Client: The target is a cysteine methyltransferase from Myxococcia, possibly just one domain of it: MNKETSLVSQSKEPSDSDRVFALVKQIPEGKVMNYGQVGMSLDPPITARTVGWIMHRSEEDVPWWRVVGADGSILLTKSNTEAALLQFHMLQKEGVAFTPSEKVRMKQHRWVPENL

The starting design is a 72-residue minibinder: MSSKYAAYVIFRQFLPFKKANLNHDELLDDYFKELLKRAKTPKERRRAKRFIREFKKYYEEYKRTGKIPKPQ

Folding the sequences together gives this model.
Amino acid sequence: MNKETSLVSQSKEPSDSDRVFALVKQIPEGKVMNYGQVGMSLDPPITARTVGWIMHRSEEDVPWWRVVGADGSILLTKSNTEAALLQFHMLQKEGVAFTPSEKVRMKQHRWVPENL
Amino acid sequence: MSSKYAAYVIFRQFLPFKKANLNHDELLDDYFKELLKRAKTPKERRRAKRFIREFKKYYEEYKRTGKIPKPQ
Repeated sequence: MNKETSLVSQSKEPSDSDRVFALVKQIPEGKVMNYGQVGMSLDPPITARTVGWIMHRSEEDVPWWRVVGADGSILLTKSNTEAALLQFHMLQKEGVAFTPSEKVRMKQHRWVPENL
Repeated sequence: MSSKYAAYVIFRQFLPFKKANLNHDELLDDYFKELLKRAKTPKERRRAKRFIREFKKYYEEYKRTGKIPKPQ
């Protein structure tokens, strides 16, 4: 009988994407996490690279702009200026401060989830 | 290759912010101004203007219909 519910999305165990998005949705306005921090906050943990891959698919209603590189770098590197500038402006609109080298001031803006 | 695709991708990355922040139009204006400011050659400026035009088409369609537009 093929009465499995829609795919495996109905299993009791959330996917890595589900876990990442659930955590990222909790990041408050004006706060950030880096990719490694997101991955290490999950149980079991996943790598920063895997978090990056998951975030790249962000079709969900998640505050993806609140996730940044390890030292506060705006990800999106050399060849994707439009996305990097958008993230920069989004974070500035939320009151996030940047260094002169355009990295997030992580000491001021890093968020640590309560439920760890 | 496709500036329409690039604009669509960035528009899709913007949508969650629009939903989370009611006062987002000023952000877009500042963002577009910075894109143009960073365009150093006439070719870069034309590319930036095309990107902005395509982004605005998706955004206006979304505002008018309430539905996520399809890529063009």

Where does it sit?

Consultant: The binder's first two helices cover the target's Trp64, Trp65 and a helical stretch bearing Leu85, Leu86, His89 and Met90. Charged target residues, including Asp61, Glu82, Lys93 and Glu94, surround this patch. All structures and outcomes here are model predictions, untested by experiment. Each design is compared with the baseline, the best so far, and only improvements carry forward.

Client: Take Phe17 to Tyr with Glu34 to Gln. The binder's Phe17 rests against target Trp65, Met90, Lys93 and Glu94, and its Glu34 against Leu85. Does this weaken binding?

Consultant: No, the prediction is about equivalent. Tyr17 retains only target Trp65 and Met90, while Gln34 adds His89. Keeping an aromatic ring on the hydrophobic pair may be enough.

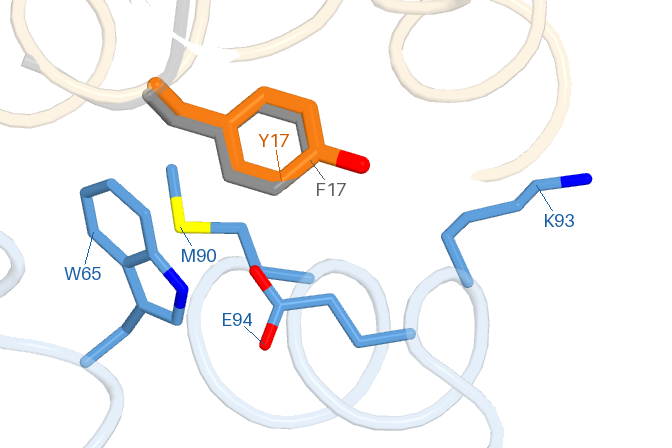
Phe17 to Tyr near Trp65, Met90, Lys93 and Glu94, with the old side chain gray, the new one orange and target residues blue. The close-ups each come from a single predicted structure, whose polar contacts are dashed; the text follows the consensus of the predictions, so the two can differ.

Client: How does Ala20 to Leu with Glu34 to Arg rank? Ala20 only grazes target Trp65, and Glu34 lies on Leu85.

Consultant: Below the baseline, as modelled. Arg34 adds a hydrogen bond to target Gln92, but Leu20 finds no lasting partner. The binder's Phe14 and Phe17 lose contact with target Met90 and Lys93 respectively, suggesting the first helix sits less snugly.

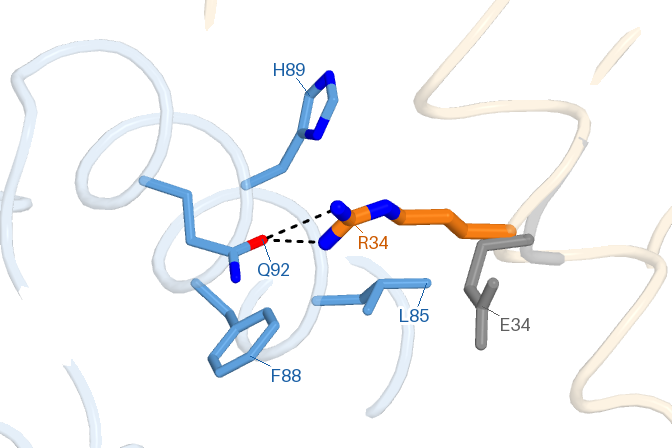
Glu34 to Arg near target Leu85, His89 and Gln92.

Client: Now Glu26 to Asp with Tyr31 to His. Glu26 forms a salt bridge with target Lys93. Tyr31 hydrogen-bonds to the target's Glu82 backbone and packs against Glu82, Leu85, Leu86 and His89. Stronger or weaker?

Consultant: Predicted weaker. Asp26 keeps the bridge, while His31 gives up target Glu82 and hydrogen-bonds to His89 instead. The binder's Arg38 also slips off target Leu85. These shifts don't single out a cause.

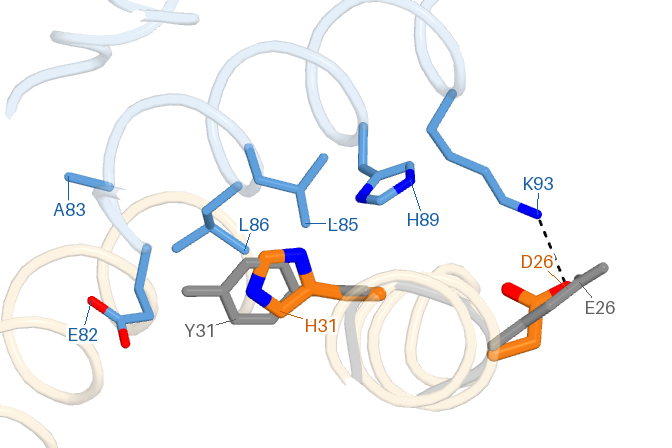
Tyr31 to His and Glu26 to Asp near target Glu82, Leu85, His89 and Lys93.

Client: Arg12 brushes target Glu59, and Lys19 forms a salt bridge with Asp61. Which way does binding move with Arg12 to Gln and Lys19 to Asn?

Consultant: Downward, in the prediction. Gln12 has no stable contact, and Asn19 merely skims target Glu29. Removing both positive charges beside an acidic loop may be the cost, though neither substitution can be blamed individually.

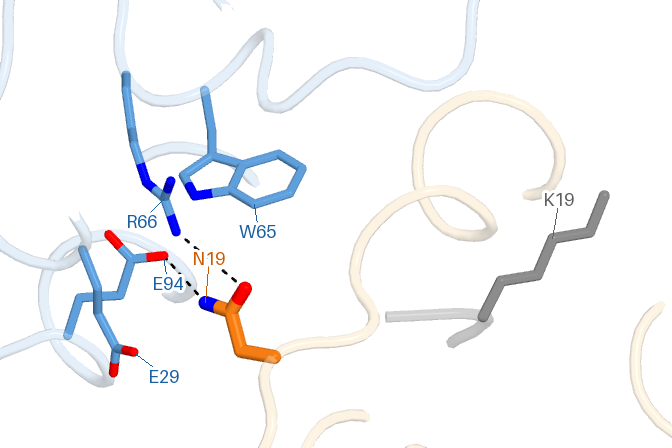
Lys19 to Asn near target Glu29, Trp65 and Arg66, with the old binder overlaid on the new pose.

Client: What's the verdict on Tyr31 to Asn with Glu34 to Asp? Tyr31 spans target Glu82 to His89, and Glu34 touches Leu85.

Consultant: No real change is predicted. Asn31 holds only target Leu86 and His89, but Asp34 keeps Leu85 and gains packing and a hydrogen bond with His89. That gain may offset the lost ring.

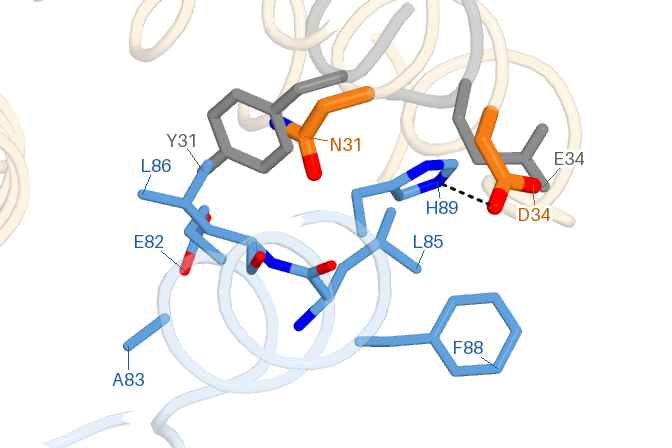
Tyr31 to Asn and Glu34 to Asp near target Leu85, Leu86 and His89.

Client: Lys19 pairs with target Asp61, while Arg38 lies on Leu85 and pairs with Glu102. After Lys19 to Phe and Arg38 to Ile, does the binder attach better?

Consultant: No, it is predicted to attach far less well. Phe19 spreads over target Asp61, Val62, Pro63 and Trp65, with a backbone hydrogen bond to Arg66, but Ile38 hardly reaches the target. Both salt bridges vanish, and the binder's Phe14 leaves target Leu86 and Met90. New packing at the edge apparently cannot repay those losses.

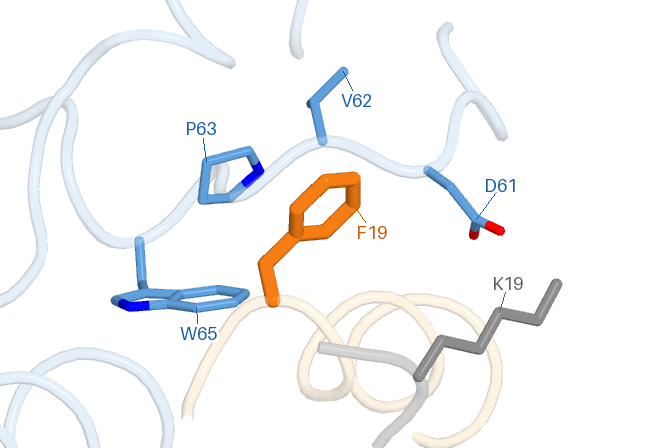
Lys19 to Phe near target Asp61, Val62, Pro63 and Trp65, with the old binder overlaid on the new pose.

Client: Does Phe17 to Met with Asp30 to Gln make a weaker binder? Phe17 covers target Trp65, Met90, Lys93 and Glu94, while Asp30 just grazes His89.

Consultant: Yes, much weaker by prediction. Met17 keeps target Trp65 and Met90 but shifts toward Trp64 and Leu86, and Gln30 remains peripheral. The binder's Glu26 loses its bridge to target Lys93. A flexible chain may be a poor replacement for the flat ring.

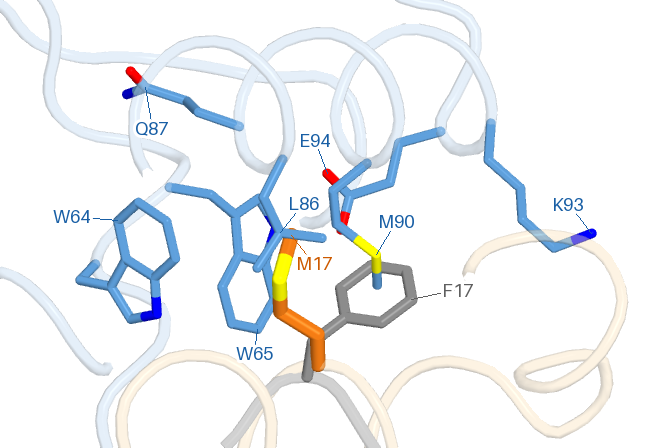
Phe17 to Met near target Trp64, Trp65, Leu86 and Met90.

Client: Pro16 sits against target Asp61 and Trp65, and Leu27 against His89, Met90 and Lys93. Where does Pro16 to Tyr with Leu27 to His rank?

Consultant: Far below the baseline in predicted binding. Tyr16 touches only target Asp61, and His27 only Lys93. Both abandon hydrophobic partners, and a polar ring probably suits the Met90 surface less than leucine does.

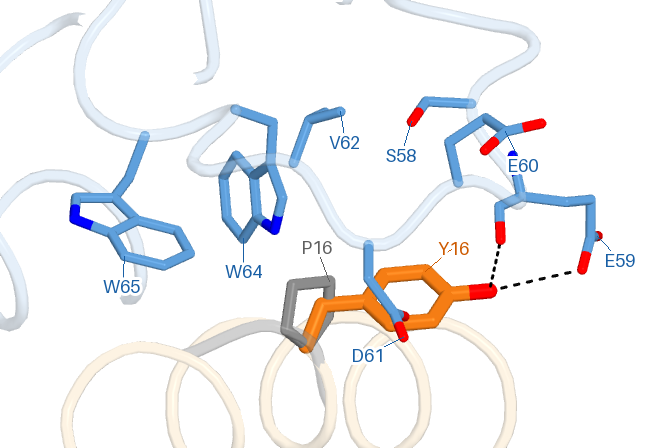
Pro16 to Tyr near target Asp61, Trp64 and Trp65.

Client: Is Phe17 to Val with Leu35 to Phe stronger or weaker? Phe17 reaches from target Trp65 and Met90 to Lys93 and Glu94, and Leu35 meets Glu82 and Leu85.

Consultant: Predicted to be much weaker. Phe35 keeps the same partners, and Val17 keeps target Trp65 and Met90. Tyr17 has those partners too without a penalty, so size and aromatic shape likely matter, although Phe35 could contribute.

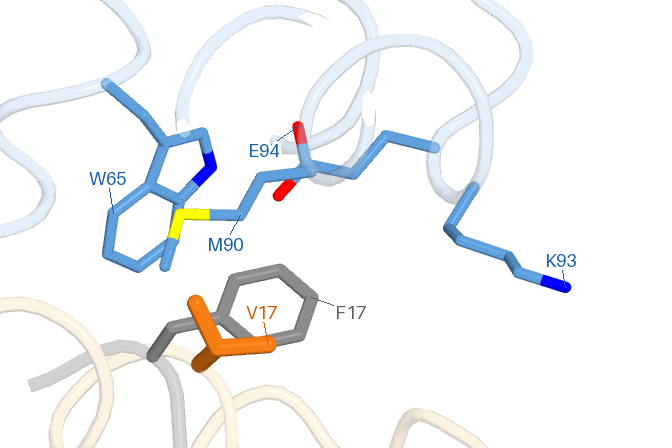
Phe17 to Val near target Trp65, Met90, Lys93 and Glu94.

Client: Phe14 lies on target Leu86 and Met90, and Lys19 pairs with Asp61. Where does binding go with Phe14 to Trp and Lys19 to Met?

Consultant: The computed binding stays flat. Trp14 covers the same hydrophobic pair, and Met19 makes no consistent contact. There seems to be room for a larger ring, and the bridge to target Asp61 looks dispensable here.

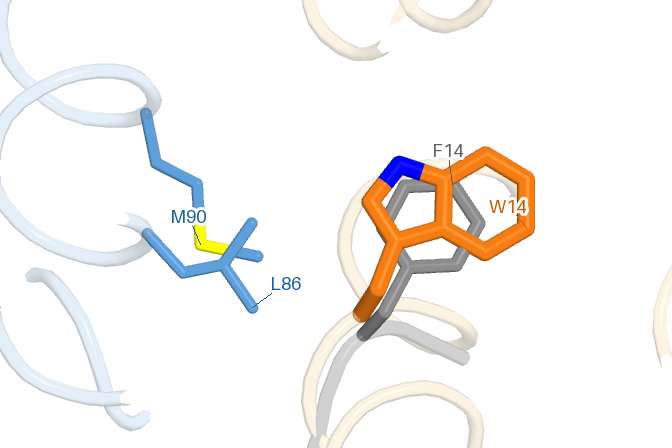
Phe14 to Trp near target Leu86 and Met90.

Client: And the verdict on Ala20 to Trp with Leu35 to Arg? Ala20 skims target Trp65, while Leu35 packs against Glu82 and Leu85.

Consultant: Strongly unfavorable, as predicted binding falls sharply. Trp20 packs against target Pro63 and Trp65, and Arg35 forms a salt bridge with Glu82 while keeping Leu85. The binder's Asn23 loses a backbone hydrogen bond to target Lys93, but that also happens in neutral designs, so the contacts don't explain the drop.

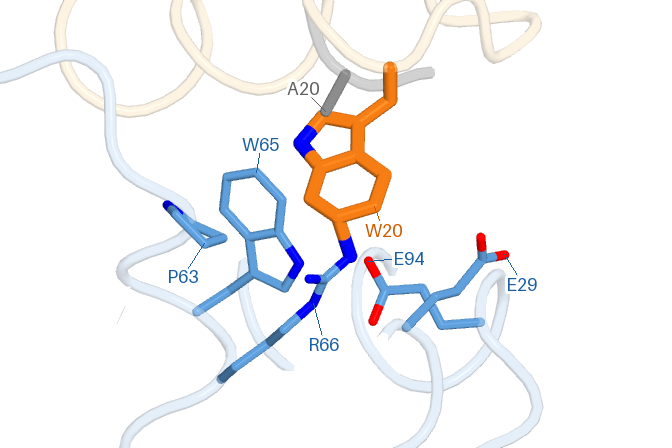
Ala20 to Trp near target Pro63, Trp65 and Arg66.

Client: Asn21, in the loop after the binder's first helix, has no regular partner, and Glu34 touches target Leu85. Does Asn21 to His with Glu34 to Asp improve attachment?

Consultant: Yes, it is predicted to attach better, so this becomes the baseline. His21 packs against target Glu94 and hydrogen-bonds to it, while Asp34 again engages His89. Each pairs a histidine with a carboxylate, plausibly securing the patch's rim, but their shares cannot be separated.

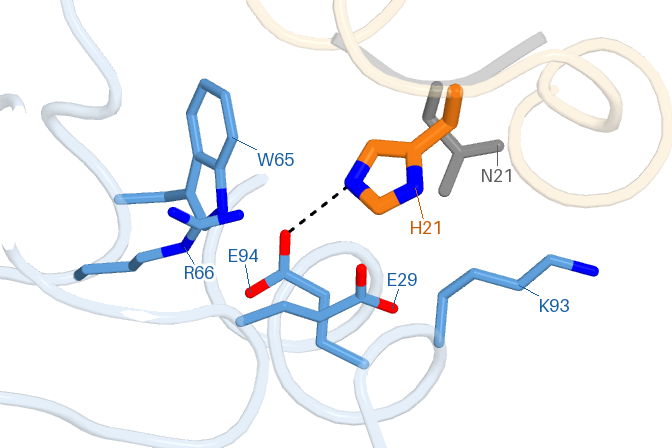
Asn21 to His near target Trp65, Lys93 and Glu94.

Client: Pro16 contacts target Asp61 and Trp65, and His21 now holds Glu94. Is binding weakened by Pro16 to Phe with His21 to Ile?

Consultant: Yes, the model makes it weaker. Phe16 adds target Val62 and Pro63, but Ile21 cannot supply the side-chain hydrogen bond and only brushes Lys93. The binder's Lys19 also loses its salt bridge. Releasing target Glu94 may outweigh the extra packing.

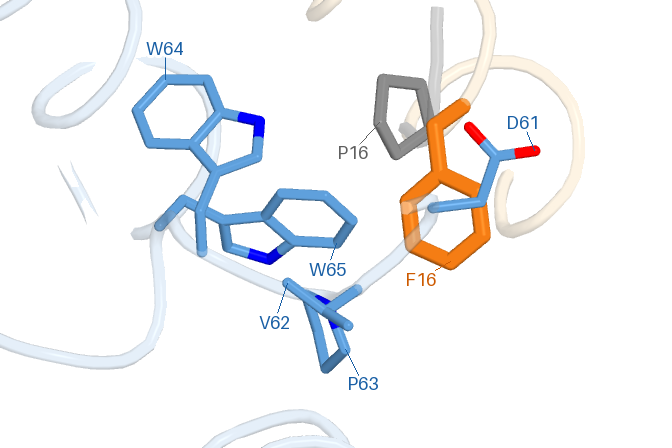
Pro16 to Phe near target Asp61, Val62, Pro63 and Trp65.

Client: How would you rank Asp30 to Gln with Tyr31 to Trp? Asp30 grazes target His89, and Tyr31 bonds to the Glu82 backbone while covering Leu85, Leu86 and His89.

Consultant: Level with the baseline, by prediction. Gln30 stays marginal, and Trp31 reproduces tyrosine's contacts, probably because it too is a ring with a hydrogen-bond donor. Tolerating Gln30 here also points toward Met17 as the earlier problem.

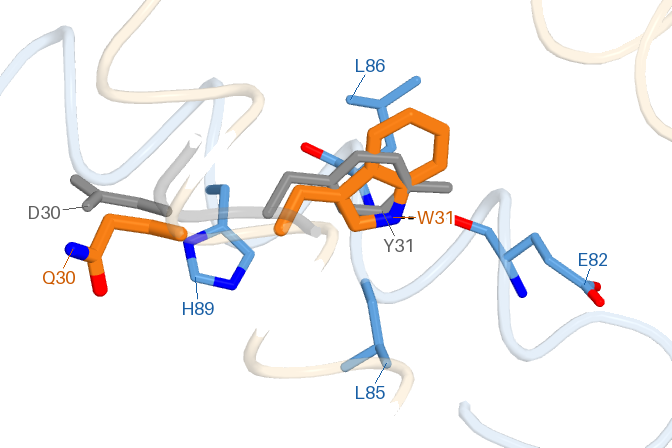
Tyr31 to Trp and Asp30 to Gln near target Glu82, Leu85, Leu86 and His89.

Client: Ile10 packs against target Glu82 and Ala83. Gln13 lies on target Trp64 and makes a backbone hydrogen bond with it. Is Ile10 to Thr with Gln13 to Leu stronger or weaker?

Consultant: Stronger in the prediction, and both substitutions join the baseline. Thr10 moves to target Leu86, and Leu13 keeps both interactions with Trp64. The binder's Asp30 and Arg47 gain salt bridges to target Lys93 and Glu82 respectively. Leucine may suit the tryptophan ring better, and smaller threonine may free the glutamate, but neither is tried alone.

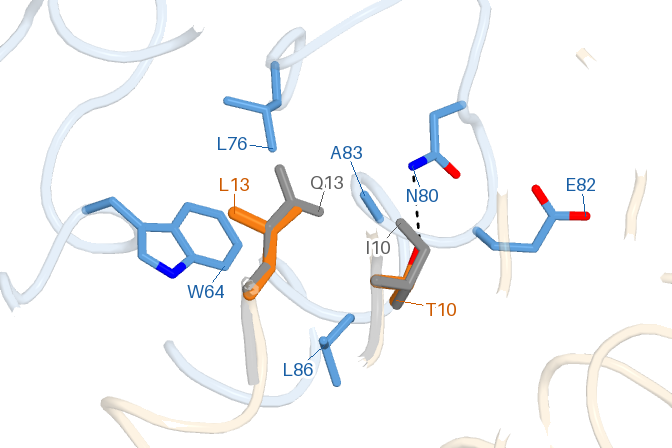
Gln13 to Leu and Ile10 to Thr near target Trp64, Glu82, Ala83 and Leu86.

Client: With Leu13 on target Trp64 and His21 on Glu94, which direction does binding take after Leu13 to Val and His21 to Lys?

Consultant: Downward, as modelled. Val13 keeps the contacts with target Trp64, but Lys21 settles on nothing, despite being opposite in charge to Glu94. The binder's Asp30 also loses its bridge. Histidine's shape may matter more than charge, though valine's shorter reach could also hurt.

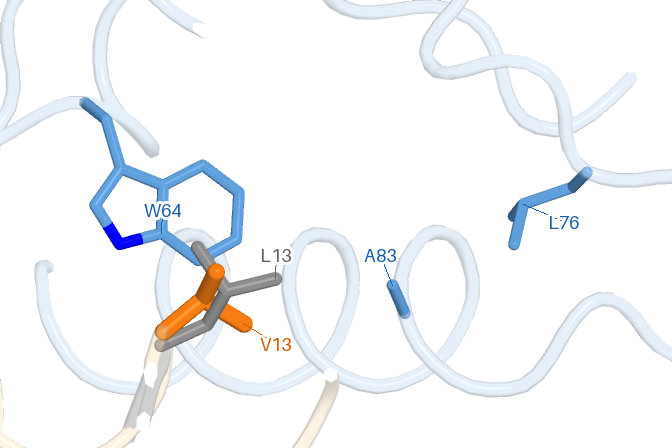
Leu13 to Val near target Trp64, Leu76 and Ala83.

Client: Leu35 touches target Glu82 and Leu85, and Phe51, in the binder's third helix, touches Glu82. What's the verdict on Leu35 to Met with Phe51 to Asn?

Consultant: Indifferent, with little predicted change. Met35 makes only glancing contact, while Asn51 hydrogen-bonds to target Glu82. A polar partner for that acid may make up for the looser packing.

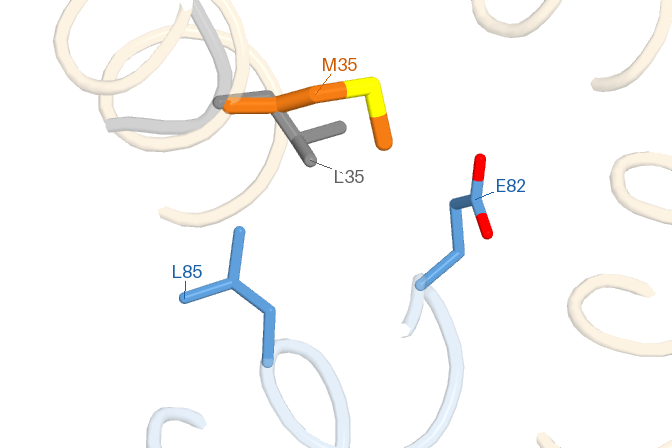
Leu35 to Met near target Glu82 and Leu85.

Client: Which design comes out best overall?

Consultant: The one carrying Ile10 to Thr, Gln13 to Leu, Asn21 to His and Glu34 to Asp. It is predicted to bind far better than the start, with a confidently modelled interface.

Its sequence is: MSSKYAAYVTFRLFLPFKKAHLNHDELLDDYFKDLLKRAKTPKERRRAKRFIREFKKYYEEYKRTGKIPKPQ

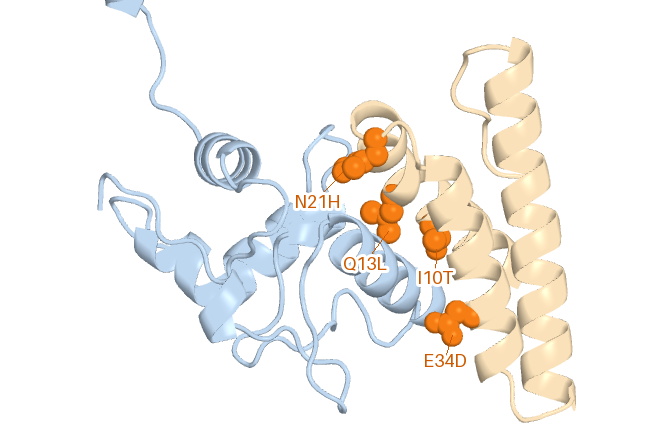
The final complex, with the target pale blue, the binder pale orange and side chains that differ from the start as orange spheres.

Client: So what does this target want from a binder?

Consultant: The predictions favor a hydrophobic center: an aromatic ring at binder position 17 against target Trp65 and Met90, Leu27 over His89 and Met90, Leu13 on Trp64, and compact Pro16 beside Trp65. Binder positions 14 and 31 accept tryptophan as well as their original rings.

Around the rim, they favor well-placed polar groups: the binder's His21 for target Glu94, Asp34 for His89, Glu26 and Asp30 for Lys93, and arginines at 38 and 47 for Glu102 and Glu82. Small, polar Thr10 fits beside target Leu86.

Since every substitution comes paired with another, the warnings are inferences. The predictions argue against losing the ring at binder position 17, putting a polar residue at 27, replacing His21, or adding bulk at 16 or 20, even where that bulk makes new contacts.